# Nanobody design against the AP-4 sigma subunit

This site on the sigma subunit of the AP-4 complex posed a problem of mixed chemistry. Basic, acidic and hydrophobic side chains were spread over loops, strands and helical surface, and a binder had to repay the cost of stripping water from any charge it covered.

Target sequence: MAIKYFLLVNIRGKTRLSQYYESIPFEERPAMESEIIRKCLSRTEIQCSFVEYKDYKVIYRKYATLFFIVGVDTTENELAILELIHNYVEILDSCFDNVIMFNLDKAHFILDEMVSNGDIVEISKQHILEFVNLLYKQE

Starting nanobody: QVQLQESGGGLVQAGGSLRLSCAVSGIPLEYLIVYWYRQAPGKQRELVAIIRDYLPNKYADSAKGRFTISRDNTKNTVYLQMDNLKPEDTAVYYCNAGDDEGEYWGQGTQVTVSS

Folding the sequences together gives this model.
């Protein structure tokens, strides 16, 4: 299982979306998130980077006021994760106007189509957008 | 407190040019997705252009090839360069910006294109 978790955190350190693929105990998550958020946000001059944390890597990208933070196994290709984040951002940009955070359930849905059980399962923007359009045309 | 202030509107003859400015205060511009909208009398507000860091600018079909959105981070200002203006471009132009916590609008600047 390559991806451990995926977090969206704003510049003020507030978590806006979180998805865990490993069974991390709920009581341990706040301390872990605090430490990871502190490490990533302290590097604000870097548009994207990785940080070592315990026995795994944390890869992140900044997009406007949001940090996209992904915990991954040390064997994972950093470029593949950075590309996953970029694709996710482009899909969100295509689906939502300037109110991305108002549609957190839609953002969660799109992420679930791209990543399943810690594995990248869909990288095609066209396939994701087609699926999202089918779902949200019914609204 | 985030604030947006448009300027640069006015009266211009068809075929002319104007440059609109949207001055942003209260947050660095690189943290915002910035939009230009316009609203003609009796019509709904319509999107004109979008600028954001890291992705290509977007334009409405009516603006492509004639309008250019740009920004200057050192002045914390977004611009809309409008060339080859037509009477159909007559509207109040608004800048709009948002982040994950809120949405901000300017008060608008009038653009009037005469025949």
């Amino acid at each position: 299982m390559a991806i451990k978790y995926f977090l969206l955190v704003n510049i003020r350190g507030k978590t806006r979306l979180s998805q865990y693929y490993e069974s991390i105990p709920f009581e341990e998550r706040p301390a872990m998130e605090s430490e990871i958020i502190r490490k990533c946000l302290s590097r604000t001059e870097i548009q994207c980077s990785f940080v070592e944390y315990k026995d795994y890597k944390v890869i992140y990208r900044k997009y406007a006021t949001l940090f996209f933070i992904v915990g991954v196994d040390t064997t994972e290709n950093e470029l593949a994760i950075l590309e996953l984040i970029h694709n996710y951002v482009e899909i969100l940009d295509s689906c939502f106007d300037n109110v991305i955070m108002f549609n957190l359930d839609k953002a969660h849905f799109i992420l679930d189509e791209m990543v399943s059980n810690g594995d990248i399962v869909e990288i095609s923007k066209q396939h994701i957008l087609e699926f999202v359009n089918l779902l949200y045309k019914q609204e | 407190q985030v604030q947006l202030q448009e300027s640069g509107g006015g009266l211009v003859q068809a075929g002319g040019s104007l440059r609109l400015s949207c001055a942003v205060s209260g947050i660095p511009l690189e943290y915002l997705i910035v939009y230009w909208y316009r609203q003609a009398p009796g019509k709904q507000r319509e999107l004109v252009a979008i600028i954001r860091d890291y992705l290509p600018n977007k334009y409405a079909d009516s603006a492509k090839g004639r309008f250019t959105i740009s920004r200057d981070n050192t002045k914390n200002t977004v611009y809309l360069q409008m060339d080859n203006l037509k009477p159909e471009d007559t509207a109040v132009y608004y800048c709009n910006a948002g982040d994950d916590e809120g949405e901000y609008w300017g008060q608008g600047t009038q653009v009037t294109v005469s025949s």

Everything said here about binding came from computed structures, and neither the structures nor the outcomes were measured. Each design was made from, and compared with, the best so far, the incumbent. Numbering is sequential along each chain, with no antibody scheme, and residues belong to the nanobody unless marked as the target's.

1. The first design combined R52T in CDR2 with E103F in CDR3. R52 had formed a salt bridge with target D93, and E103 a hydrogen bond with target N98. Predicted binding was weaker, so the starting nanobody remained the incumbent. The complex could not be modelled reliably, although losing either polar contact was a plausible cause.

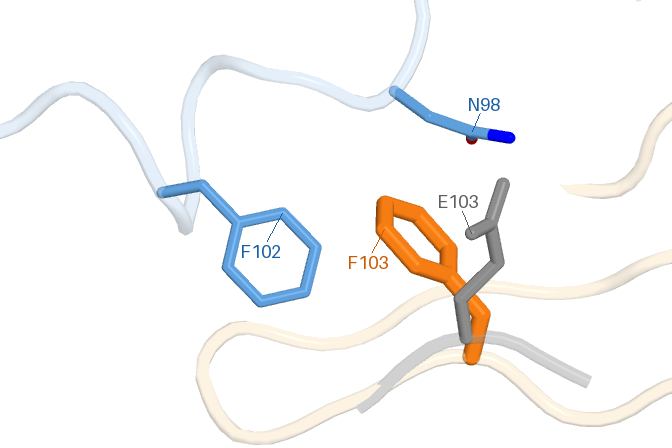
E103F beside target N98 and F102, with the old side chain in gray, the new one in orange and target residues in blue. Here and below, any dashes link polar atoms that lie close in one sampled model; the discussion ignores those that don't recur across predictions.

2. Y31L replaced a CDR1 tyrosine lying against target I11, K62 and T65, while G98A added a methyl group at a CDR3 position without a steady partner. This design was predicted to bind better and became the incumbent. L31 only grazed the tyrosine's partners and target A64, and A98 met target V99. I33 left target Y63, and N96 and E103 lost their hydrogen bonds to target N98. Alanine's packing or a stiffer loop may have compensated, but neither replacement was tested alone.

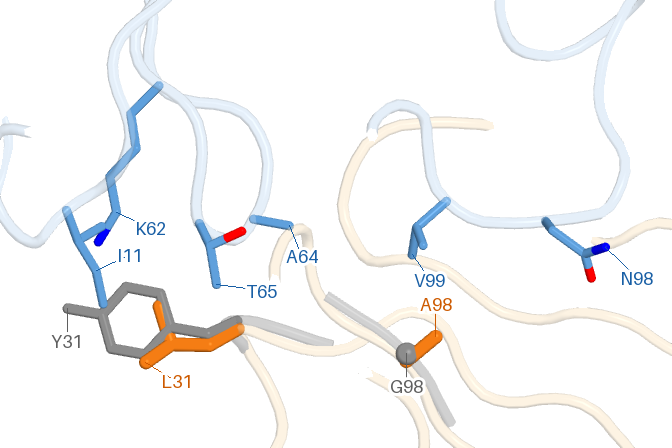
Y31L and G98A with target I11, K62, A64, T65, N98 and V99.

3. L31P changed that lightly engaged leucine, and D99E lengthened a CDR3 acid resting on target T65. Predicted binding was much weaker, and both were discarded. No dependable binding geometry emerged; proline may have distorted CDR1, or glutamate may have carried the charge too far out.

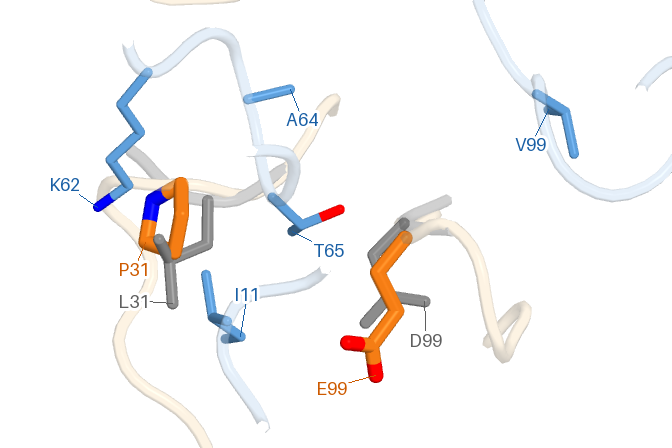
L31P and D99E with target I11, K62, A64, T65 and V99.

4. Y35H came with K58Y. Y35 had lain against target D97 and N98, hydrogen bonding to the former's backbone, while K58 had paired with target D93. The combination was predicted to be severely damaging and was dropped. Histidine kept the hydrogen bond without the packing, and Y58 found no steady partner. The lost packing and salt bridge probably outweighed a new contact between Y54 and target A64.

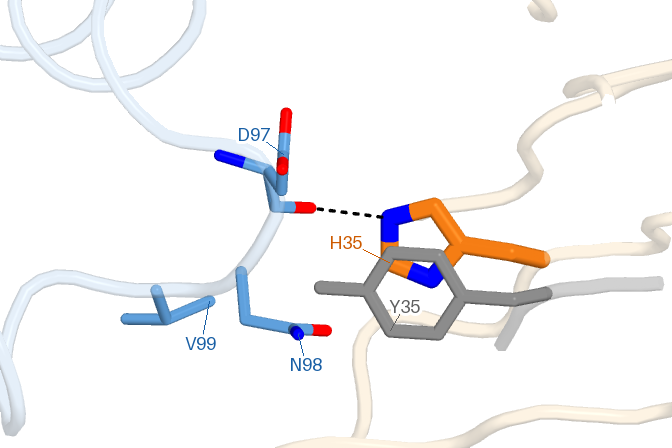
Y35H beside target D97, N98 and V99.

5. L29A shortened a CDR1 residue with no lasting target contact, and G102E replaced a CDR3 glycine that brushed target M101. Predicted binding was stronger, making this the incumbent. Both positions engaged the target as little as before, while Y54 gained contact with target A64 and E101 lost its packing against target R12. These contacts did not explain the improvement.

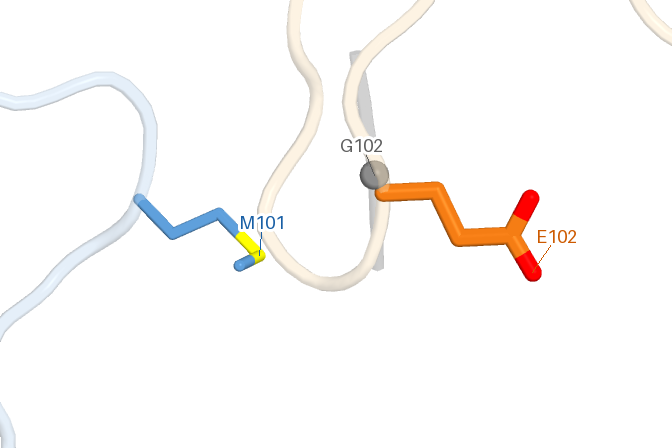
G102E beside target M101.

6. Y54W enlarged a CDR2 ring seated on target Y63, A64 and V89. D100N neutralized a CDR3 acid that had a salt bridge and backbone hydrogen bond with target R16, hydrogen bonds with target N10 and T65, and packing against target N10 and L66. The design was expected to be a much weaker binder and was rejected. Its placement was uncertain, leaving lost charge pairing and crowding by tryptophan as possible explanations.

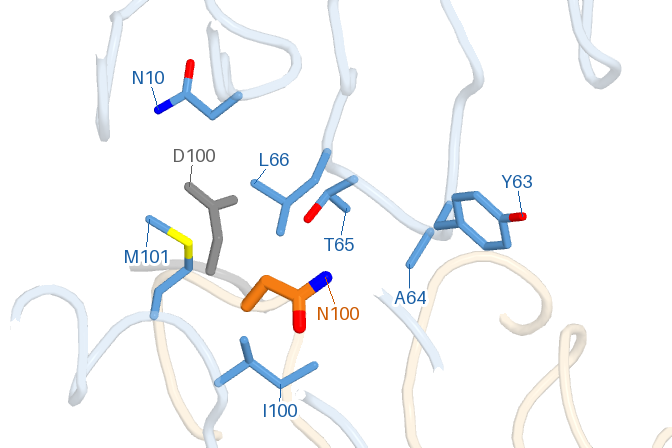
D100N among target residues including N10, T65, L66 and M101.

7. L55F replaced a CDR2 leucine touching target E90 and D93, and A98E an alanine that by then lay against target I100. The design was predicted to bind worse, and the incumbent stood. The nanobody shifted, bringing F55 onto target A64, V89 and D93, while E98 only skimmed target T65 and N98. K58 lost its salt bridge, perhaps the price of accommodating larger side chains.

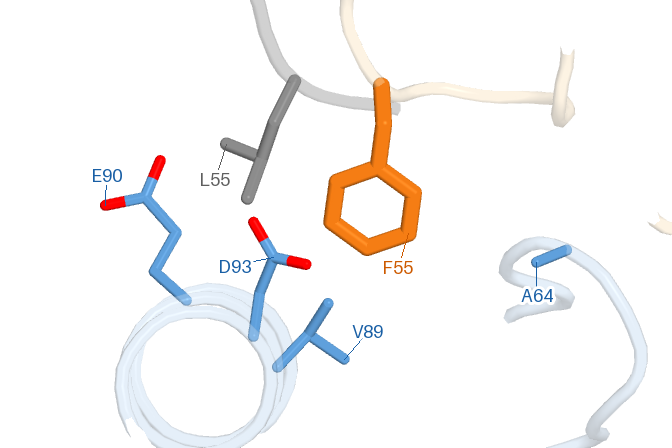
L55F with target A64, V89, E90 and D93.

8. Y54G removed the ring lying on target Y63, A64 and V89, while K58R exchanged the base paired with target D93. Together they were predicted to be advantageous, and both were carried forward. R58 kept the salt bridge, and G54 scarcely reached target Y63. The nanobody repositioned, settling L31 against target I11 and K62 and giving E30 a backbone hydrogen bond with target K62. Among the losses were L55's contact with target D93 and D100's backbone hydrogen bond with target R16. Removing the ring may have allowed a better seating, though arginine could equally have contributed.

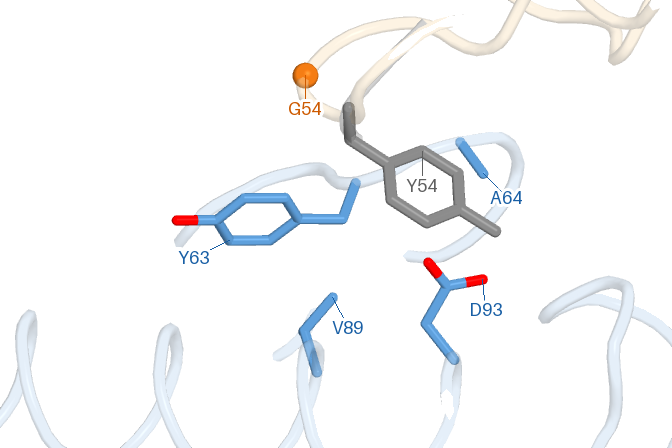
Y54G with target Y63, A64, V89 and D93.

9. D53I and D99S each replaced an acid. D53 in CDR2 had paired with target K62, near the like charge of target E45, and shared a main-chain hydrogen bond with target A64. D99 had paired with target R12 and touched target I11 and T65. Predicted binding was weaker, so neither was kept. I53 preserved the hydrogen bond and lay against target K62, Y63 and A64, while S99 retained only target I11. Added packing and a new salt bridge from E30 to target K62 apparently did not make up for the lost ion pairs.

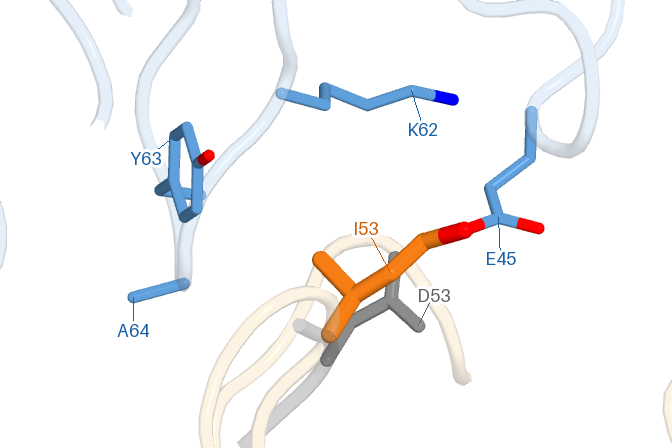
D53I with target E45, K62, Y63 and A64.

10. R52P and D99P put prolines into CDR2 and CDR3. R52 had touched target A64 and paired with target D93, while D99 had engaged target I11, R12 and T65. This design was predicted to bind far worse and was set aside. In a shifted complex, P52 rested on target D93, and P99 on target T65 with a backbone hydrogen bond. Both salt bridges were gone, a likely cost alongside proline's constraint on the loops.

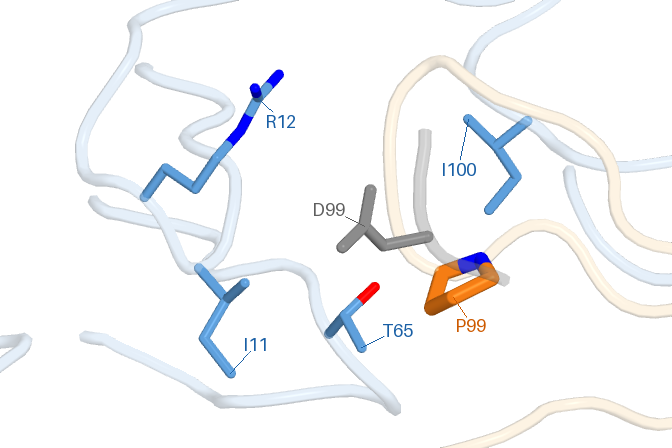
D99P with target I11, R12, T65 and I100.

11. L31T altered the leucine against target I11 and K62, and R58A trimmed an arginine paired with target D93. The result was expected to be a weaker binder, leaving the incumbent in place. T31 reached only target I11, and A58 made no steady contact, suggesting that both were too short to do their predecessors' work.

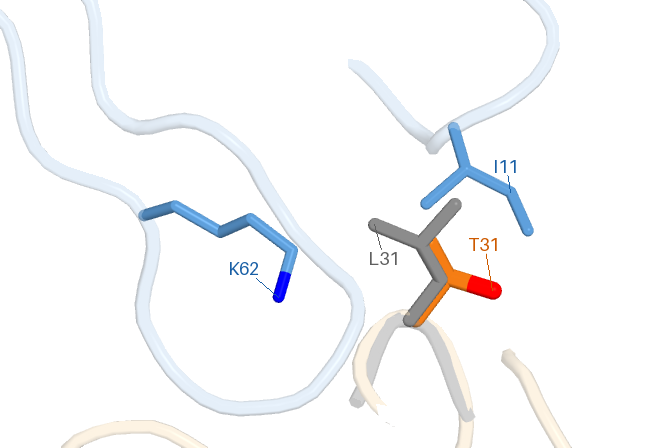
L31T beside target I11 and K62.

12. D53N and D100Y replaced the acids paired with target K62 and R16, respectively; D100 had also hydrogen bonded to target N10. Predicted binding was far weaker, and the pair was dropped. The model gave no trustworthy arrangement, but neither new side chain carried the charge needed for those salt bridges, and tyrosine's bulk may have added strain.

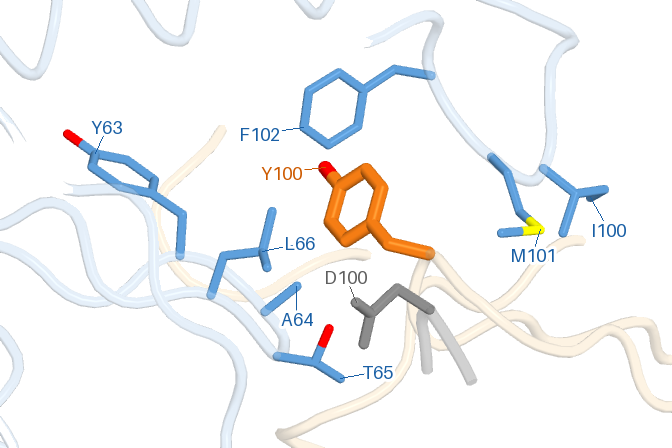
D100Y among target residues including T65, L66, I100 and M101.

13. L31S was combined with E101H. L31 had contacted target I11 and K62, while E101 in CDR3 had salt bridges with target R12 and K14 and a hydrogen bond with target N10. The replacements were predicted to be highly damaging and were not retained. S31 kept only target I11, H101 had no stable partner, and R52 lost contact with target A64. Losing the glutamate's network probably mattered, though the smaller residue at position 31 may have too.

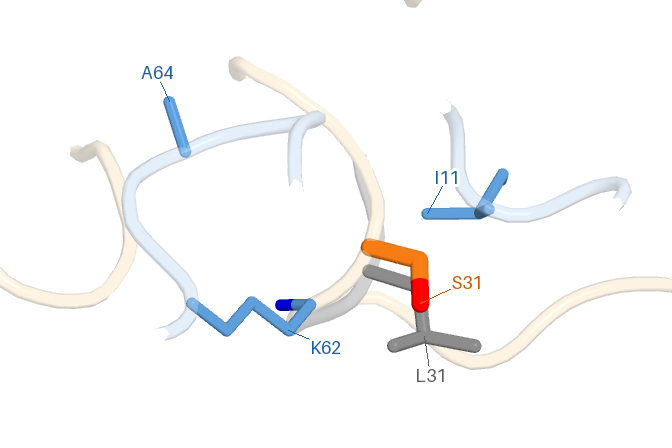
L31S with target I11, K62 and A64.

14. A98L enlarged an alanine that just reached target T65, and D99R reversed the charge paired with target R12. The design was expected to be a far weaker binder, and the incumbent was unchanged. With no reliable model of the complex, repulsion between the arginines and crowding by leucine remained inferences.

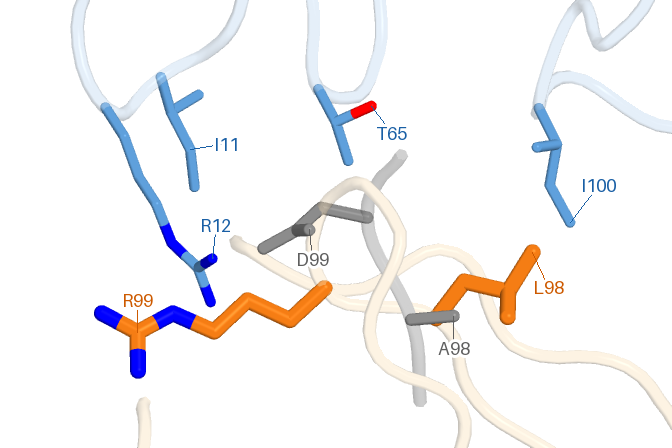
D99R and A98L with target I11, R12, T65 and I100.

15. L55V shortened the leucine resting on target Y63 and V89, and E101Q turned the acid engaging target N10, R12 and K14 into an amide. This design was predicted to bind much worse and was discarded. It could not be placed with confidence. Glutamine can hydrogen bond but cannot form salt bridges, and valine may have fallen short of the hydrophobic patch.

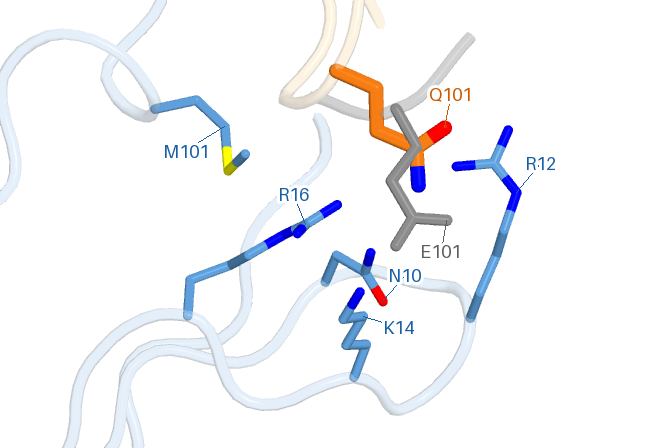
E101Q with target N10, R12, K14, R16 and M101.

The best overall was design 8, carrying L29A, Y31L, Y54G, K58R, G98A and G102E. Its predicted binding was much stronger than the starting nanobody's, with moderate confidence in the modelled interface.

Final sequence: QVQLQESGGGLVQAGGSLRLSCAVSGIPAELLIVYWYRQAPGKQRELVAIIRDGLPNRYADSAKGRFTISRDNTKNTVYLQMDNLKPEDTAVYYCNAADDEEEYWGQGTQVTVSS

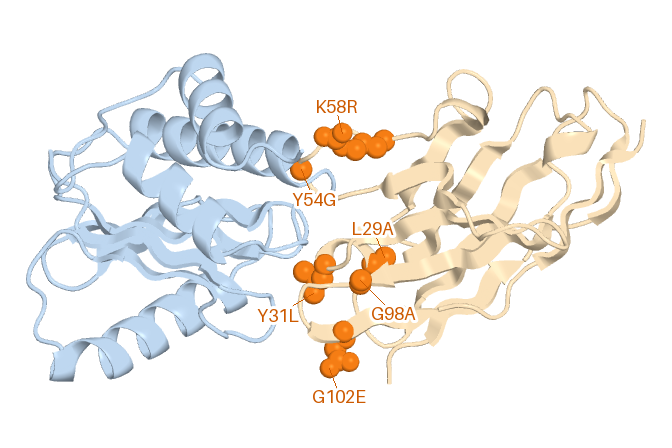
The whole final complex, with the target in pale blue, the nanobody in pale orange and side chains differing from the start as orange spheres.

The predictions favored matching the site's charges region by region. In CDR3, that meant the acids D99, D100 and E101 facing target R12, K14 and R16, with hydrogen bonds to target N10. In CDR2, it meant bases at 52 and 58 for target D93, and an acid at 53 for target K62. The preferred packing came from L31 on target I11 and K62, I33 on target A64 and T65, Y35 on target N98, and L55 on target Y63 and V89, with small residues at 54 and 98.

The predictions disfavored removing or reversing those charges, introducing proline at the contact positions tried, shrinking 31 to a small polar residue, and putting bulky side chains at 54 or 98. Because replacements always came in pairs, each preference at a single position remained an inference.